The target was tRNA(adenine(34)) deaminase from the Bacteroidota/Chlorobiota group.

Target sequence: MTDDDVMMHRCEALGREAAAKGEAPVGAVIVQNGIIISEAQEASKSKQDITCHAEIEAIRLATQKLHNRILSDCELYTTHEPCVMCSYVIRFHRIRRVVYKNASEYLGGDTSSMPVLTTGEVPAHWSKPPVVERWDDAGG

Starting binder sequence: SEEERLEEAAEELVDRFRDFLREYSGGGGDNEEETEEVVQALKAALAAMVNFSKDSSSSDVIEDIKAIVRFFAKRFKGSGSSLLAALLAL

The two are predicted to dock like this:
Amino acid sequence: MTDDDVMMHRCEALGREAAAKGEAPVGAVIVQNGIIISEAQEASKSKQDITCHAEIEAIRLATQKLHNRILSDCELYTTHEPCVMCSYVIRFHRIRRVVYKNASEYLGGDTSSMPVLTTGEVPAHWSKPPVVERWDDAGG
Amino acid sequence: SEEERLEEAAEELVDRFRDFLREYSGGGGDNEEETEEVVQALKAALAAMVNFSKDSSSSDVIEDIKAIVRFFAKRFKGSGSSLLAALLAL
């Protein structure tokens, strides 16, 4: 079992916990140097705030823990392809690598016709996009 | 407040973008669900930009808002004069 497998399995467990609470089944972790520094679940319904997706919650916790909004040495793992909103926040915080399991056919930030996560058509103050990988459940 | 002003501007941009999509698609009702999905995606992205605006300069946030709205509009290969006017007024 690879490090990516360990991290994704943790995201899946978090997603199951979110679903049990009536949230979308999304879990996310932020990893720095192979260590999970934050974990989060989807919370947009319970917090009544559309920005409280698992990815953004994990990013908020990571910036608090590291006392730094620049996460350029961090990797994000999530159960689901980041949407346009989360793709913006990922790039805002300069995360270097994103790994997701389930693609979204609608408006995912990597695979849709509006790939905010990977596009180079951005203002000059943005950094280069993260490396984006889709997790293969070969161990499943 | 500055945050409230940005929220109001974001709401106006969302409304203008919805009108743009409806005009661009020829006003067809058969794609209303897809139109609303794109509109809600834009609305969520703008909400995040406003939410994180205190961690950035006002000019950077405004530039990001404009870039994202233009990025969304570009995918439909059209122009919306009321949408463009709202972007310029921002």

All structures and binding changes described here were computed, not measured.

The first design carried L87V, in helix 4 of the binder, and ranked lower than the starting sequence. Neither leucine nor valine made a lasting contact with the target. Elsewhere, binder V38, D55 and S56 lost contacts with target L107, R69 and F92, respectively. Valine suits a helix less well than leucine, so the cost may have come indirectly through the binder's fold.

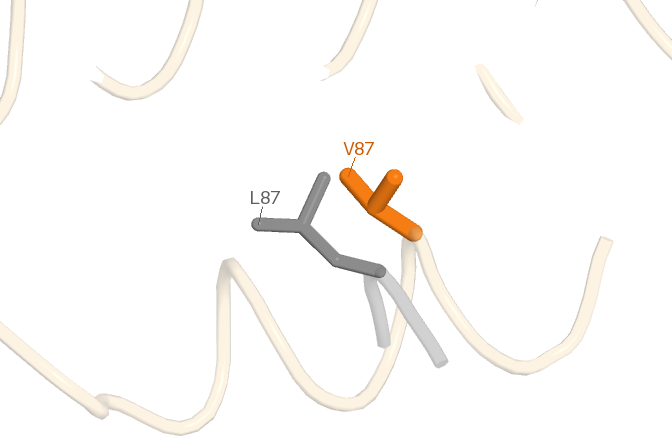
Close-up of L87V, with the old side chain gray and the new one orange; target residues, otherwise blue, are too distant to be drawn. Only one of the repeated predictions is pictured each time, with dashes for its possible hydrogen bonds; some don't hold up in repeat predictions, and the text doesn't count them.

K74H, in helix 3, left predicted binding about the same and was not kept. The lysine had formed a salt bridge with target E121, whereas the shorter, mostly neutral histidine found no consistent partner. That charge pair apparently contributed little, as is common for salt bridges exposed to water.

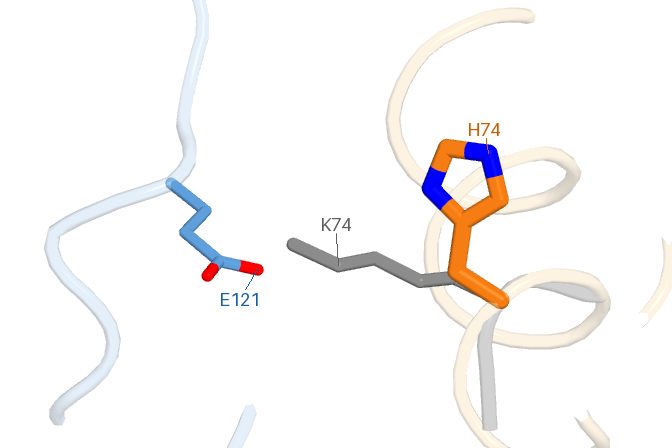
Binder edit K74H beside target E121.

With A41V, in helix 2, the modelled interface deteriorated sharply. Alanine had only grazed target L107, while valine packed against both V84 and L107. Binder R75 also reached L107, but V38, D55 and S56 of the binder each gave up a contact. The branched side chain probably needed more room than this spot offered and shifted the helix.

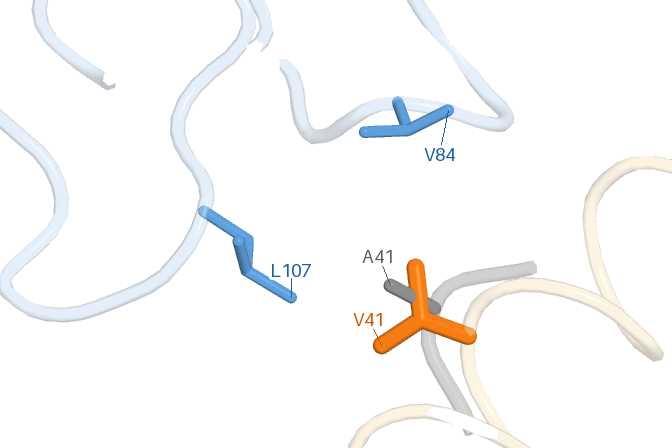
Binder edit A41V with target V84 and L107.

The calculation strongly disfavored E63R, in helix 3. Glutamate had rested against P123 and H125 in a target loop and hydrogen-bonded to H125. Arginine preserved the interactions with H125 but let go of P123, suggesting that a longer, positive side chain fitted this loop poorly even with a hydrogen bond in place.

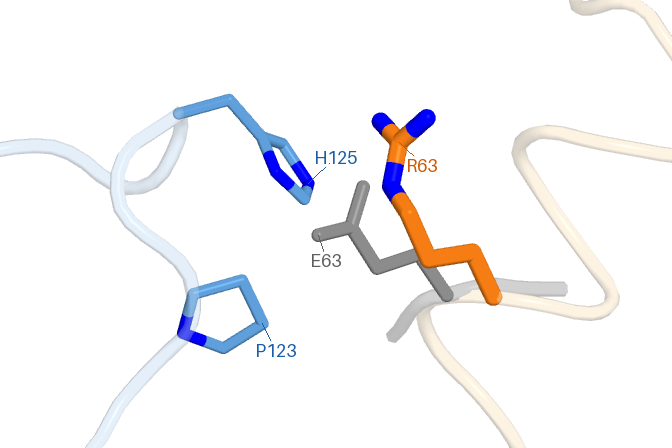
Binder edit E63R near target P123 and H125.

F71D, also in helix 3, was predicted to bind far worse. The phenylalanine had covered target M114, P115, V116 and T119, a largely nonpolar stretch of loop. With aspartate, the binder could not be placed reliably on the target. A small charged group would presumably leave that surface uncovered and be costly to bury.

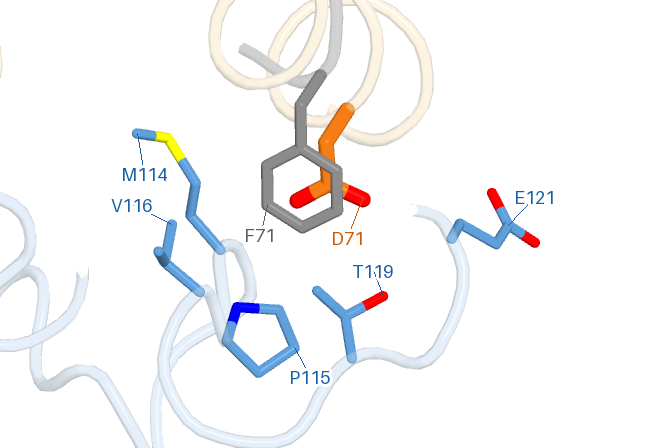
Binder edit F71D with target M114, P115, V116, T119 and E121.

The design with F52A, in helix 2, ranked far below the parent sequence. The ring had nestled among target I56, R60, V89, F92 and H93, of which alanine reached only F92. Binder N51 also lost its hydrogen bond to target R60. New contacts from binder V38 and A45 did not appear to make up for emptying this mostly hydrophobic site.

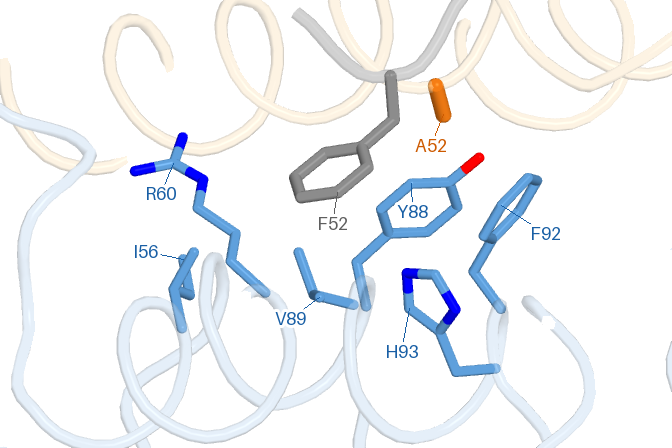
Binder edit F52A among target I56, R60, Y88, V89, F92 and H93.

The predicted effect of A41E, in helix 2, was negative, though less so than that of valine. Glutamate lay against target L107, which alanine had merely brushed, and binder S56 parted from target F92. Both replacements pointed to limited space here, with the flexible glutamate perhaps easier to accommodate than a branch next to the backbone.

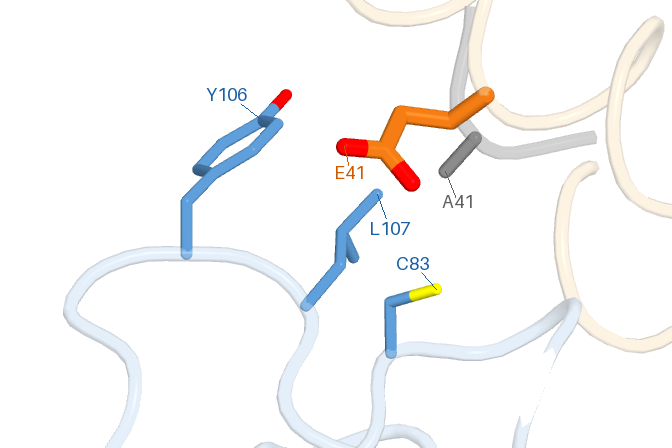
Binder edit A41E alongside target C83, Y106 and L107.

A45P, a turn further along helix 2, made the modelled interface much worse. Proline pressed on target V84 and M85, where alanine had made only glancing contact, but binder E63 lost its hydrogen bond to target H125 and binder F71 left target P115. Proline cannot donate a backbone hydrogen bond, so it may have distorted the helix and disturbed the wider fit.

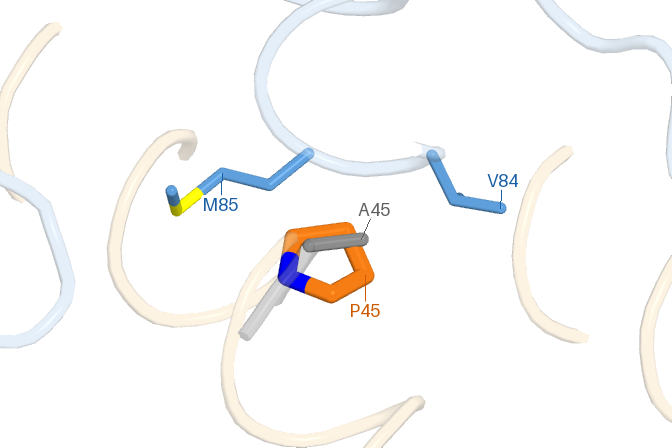
Binder edit A45P next to target V84 and M85.

With D55L, at the end of helix 2, the modelled interface improved. Like aspartate, leucine packed against target F92 and hydrogen-bonded through its backbone to target R69. Since the partners were unchanged, the likely gain lay in setting a nonpolar side chain, rather than a carboxylate, against an aromatic ring. D55L was carried forward into the parent sequence.

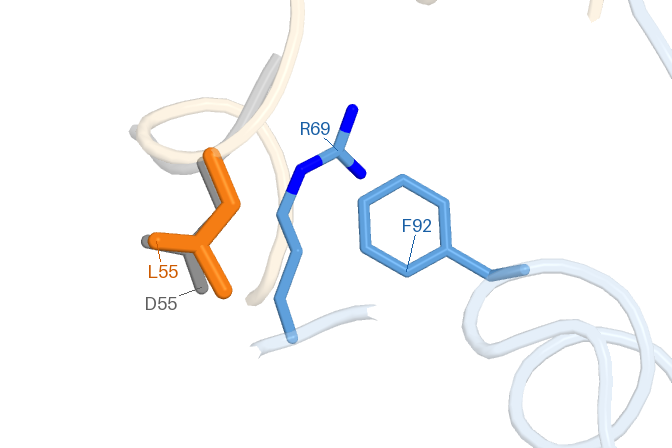
Binder edit D55L with target R69 and F92.

R75L, in helix 3, ranked lower than this new parent sequence. Arginine had hydrogen-bonded to the backbone of target S113 and lain along S113 and M114. Leucine retained only M114, and binder F71 slipped off target P115. The hold on this loop looked looser, although the contacts did not establish which loss, if any, mattered.

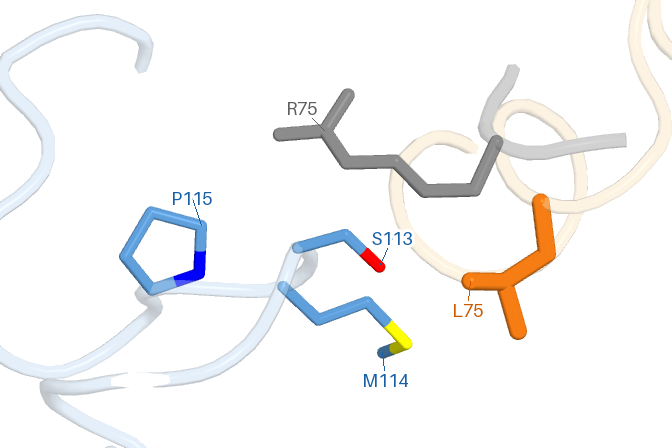
Binder edit R75L near target S113, M114 and P115.

D60P, early in helix 3, was disfavored by the calculation. Proline touched target H125 just as aspartate had, but the hydrogen bond from binder E63 to that histidine disappeared. Stiffening the backbone or removing the negative charge may have altered how this part of the helix met the target loop.

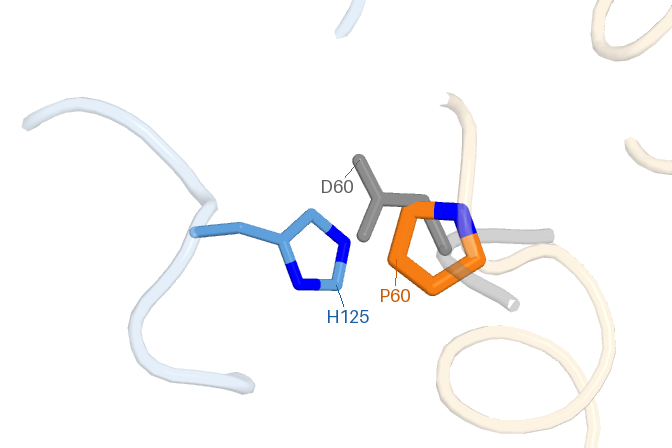
Binder edit D60P beside target H125.

For F71K, in helix 3, the predicted effect was strongly negative. The aromatic packing on target M114, P115, V116 and T119 gave way to a complex too uncertain for contacts to be assigned. Lysine thus fared like aspartate, which suggested that the patch needed a nonpolar partner and suited neither sign of charge.

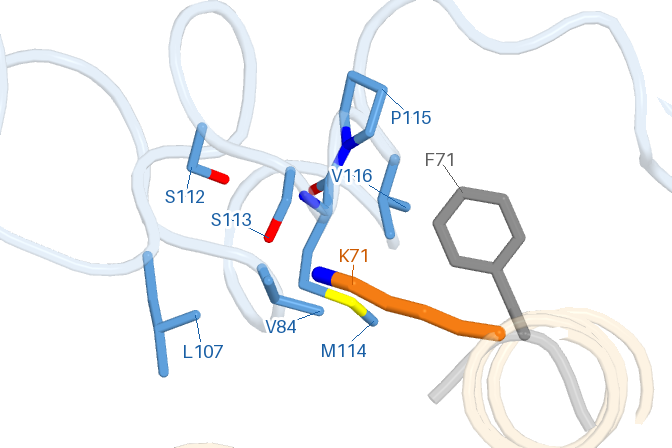
Binder edit F71K, laid onto the parent sequence's pose, with target V84, L107 and S112 through V116.

The design carrying D64E, in helix 3, was predicted to bind much worse. Aspartate had hydrogen-bonded to target Y88, H125 and W126 while packing against Y88 and W126. Glutamate yielded no dependable binding arrangement. Because it has the same charge and just one more methylene group, the network probably relied on the exact reach of aspartate.

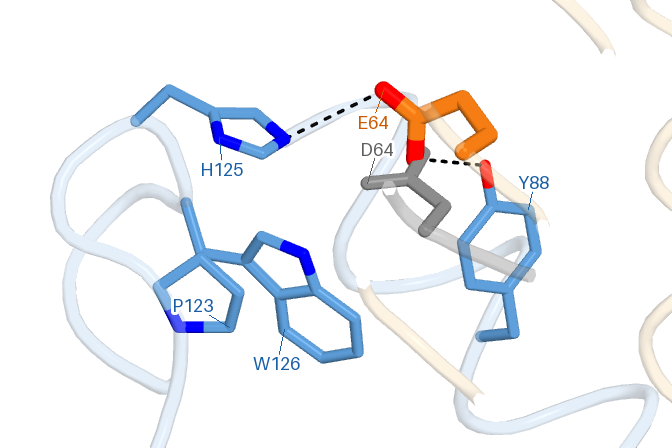
Binder edit D64E among target Y88, P123, H125 and W126.

D64L, at the same position, also ranked far lower, and the model could not settle how the binder sat. Leucine resembles aspartate in shape, but its side chain cannot hydrogen-bond to target Y88, H125 or W126. Taken with D64E, this implied that the site required both polarity and a particular length, despite its aromatic lining.

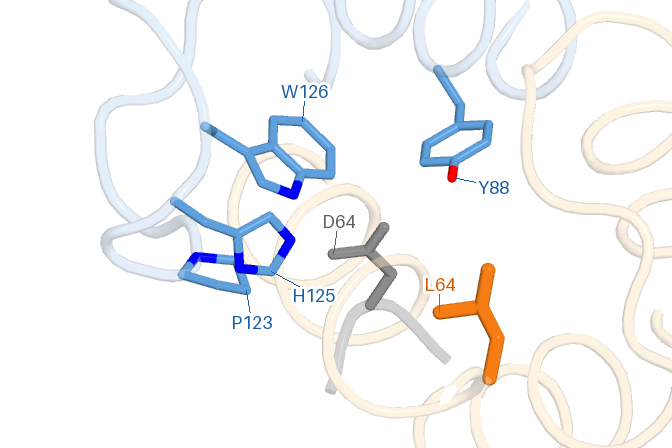
Binder edit D64L, laid onto the parent sequence's pose, with target Y88, P123, H125 and W126.

A67W, in helix 3, was predicted to bind better. Alanine had reached only target P123, whereas tryptophan spread across V116, T119, E121, V122, P123 and W126 and hydrogen-bonded to the backbone of E121. Binder I68 lost its contact with target V116, and binder A47 replaced A44 against target I50. The indole seemed to fill unused space along the loop, offering both a broad face and a hydrogen bond donor. A67W joined D55L in the parent sequence.

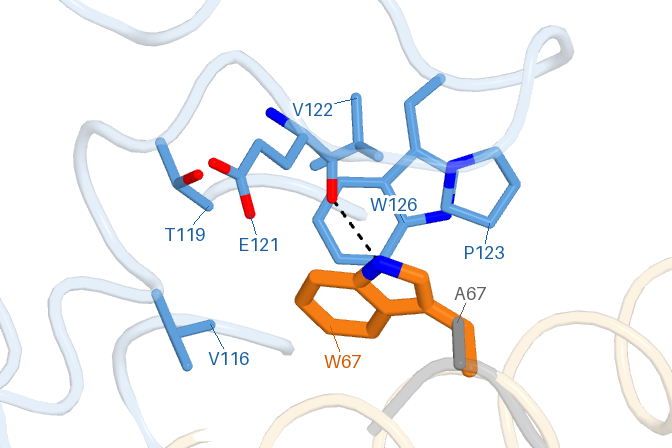
Binder edit A67W with target V116, T119, E121, V122, P123 and W126.

M49R, in helix 2, caused a large deterioration in the modelled interface. Methionine had packed against target Y88, and arginine did so too while adding a hydrogen bond. However, binder F52 came away from target I56 and R60, and binder A47 from target I50. Burying a charge here probably cost more than the new bond returned.

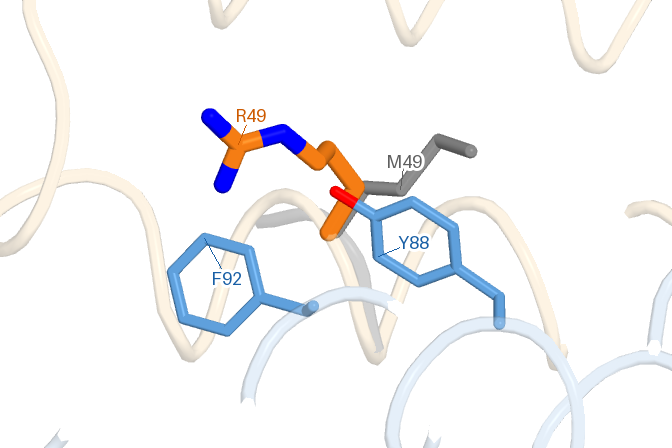
Binder edit M49R near target Y88 and F92.

The design with F72H, in helix 3, fell far down the ranking. Histidine met the same target residues as phenylalanine, V84 and M114, although binder F52 again lost target I56 and R60. A smaller, polar ring was likely a poor match for these hydrophobic side chains, even while it remained in touch with them.

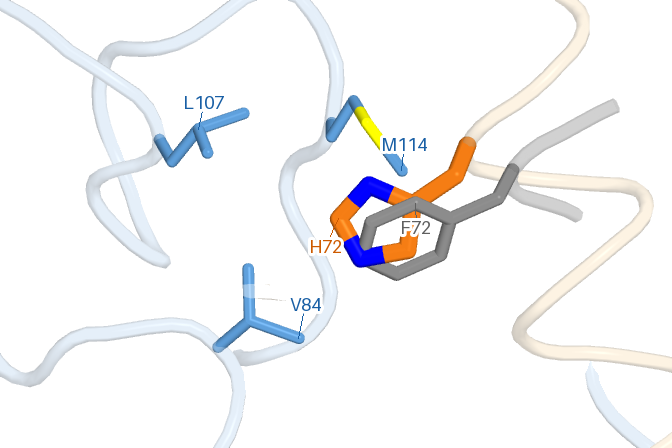
Binder edit F72H with target V84, L107 and M114.

M49N, in helix 2, was heavily disfavored by the calculation. Asparagine kept methionine's contact with target Y88 and formed a hydrogen bond to it. Binder I68 also gained target Y88, while binder F71 lost target T119. Since neutral asparagine suffered as arginine had, the common cause was plausibly the loss of methionine's nonpolar packing, rather than charge alone.

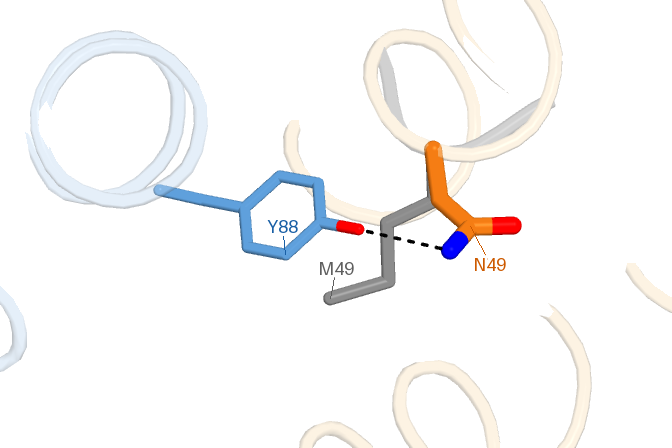
Binder edit M49N beside target Y88.

R75P, in helix 3, ranked about level with the parent sequence and was not adopted. Proline had no persistent target contact, giving up arginine's hydrogen bond to the backbone of target S113 and its packing on M114. Those interactions therefore appeared dispensable, at least with binder W67 present. The contacts did not explain why proline was tolerated when leucine, in an earlier parent sequence, was not.

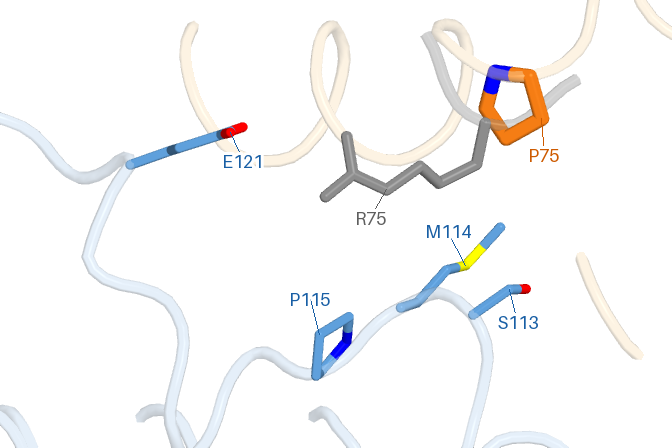
Binder edit R75P with target S113, M114, P115 and E121.

The best design combined D55L/A67W. It was predicted to bind far better than the starting sequence, and its interface was modelled with confidence.

Final binder sequence: SEEERLEEAAEELVDRFRDFLREYSGGGGDNEEETEEVVQALKAALAAMVNFSKLSSSSDVIEDIKWIVRFFAKRFKGSGSSLLAALLAL

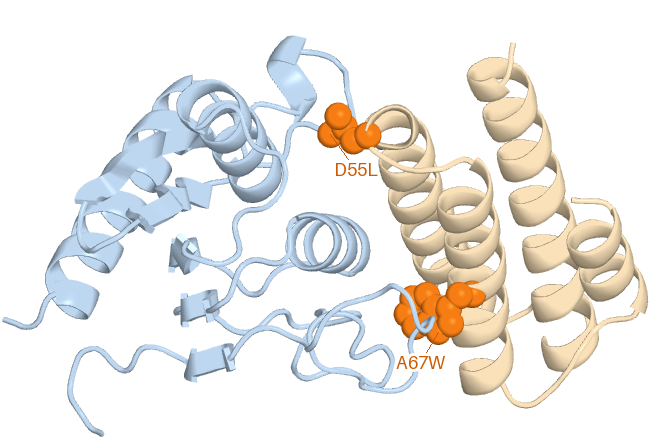
The whole final complex, with the target pale blue, the binder pale orange and the D55L/A67W side chains as orange spheres.

Overall, the predictions favored a binder whose helices 2 and 3 presented large nonpolar side chains around a precisely placed polar one. On helix 2, that meant F52 in the site formed by target I56, R60, V89, F92 and H93, methionine at 49 against target Y88, and leucine at 55 against target F92. On helix 3, it meant W67 and F71 along the target loop from M114 to W126, and F72 against target V84 and M114. The polar anchor was binder D64, bonded to target Y88, H125 and W126, with binder E63 and D60 worth retaining beside target H125.

The calculation disfavored polar or charged replacements at binder positions 49, 71 and 72, removal of the ring at 52, a longer or nonpolar residue at 64, charge reversal at 63, and proline at 45 or 60. Position 41 did best as a small alanine, and L87 was preferred to valine despite lying off the interface. The polar contacts of binder K74 and R75 seemed less important, though leucine at 75 ranked lower. Extra contacts or hydrogen bonds alone were a poor guide: predicted binding improved where a larger hydrophobic side chain met a nonpolar target surface that appeared to have room for it.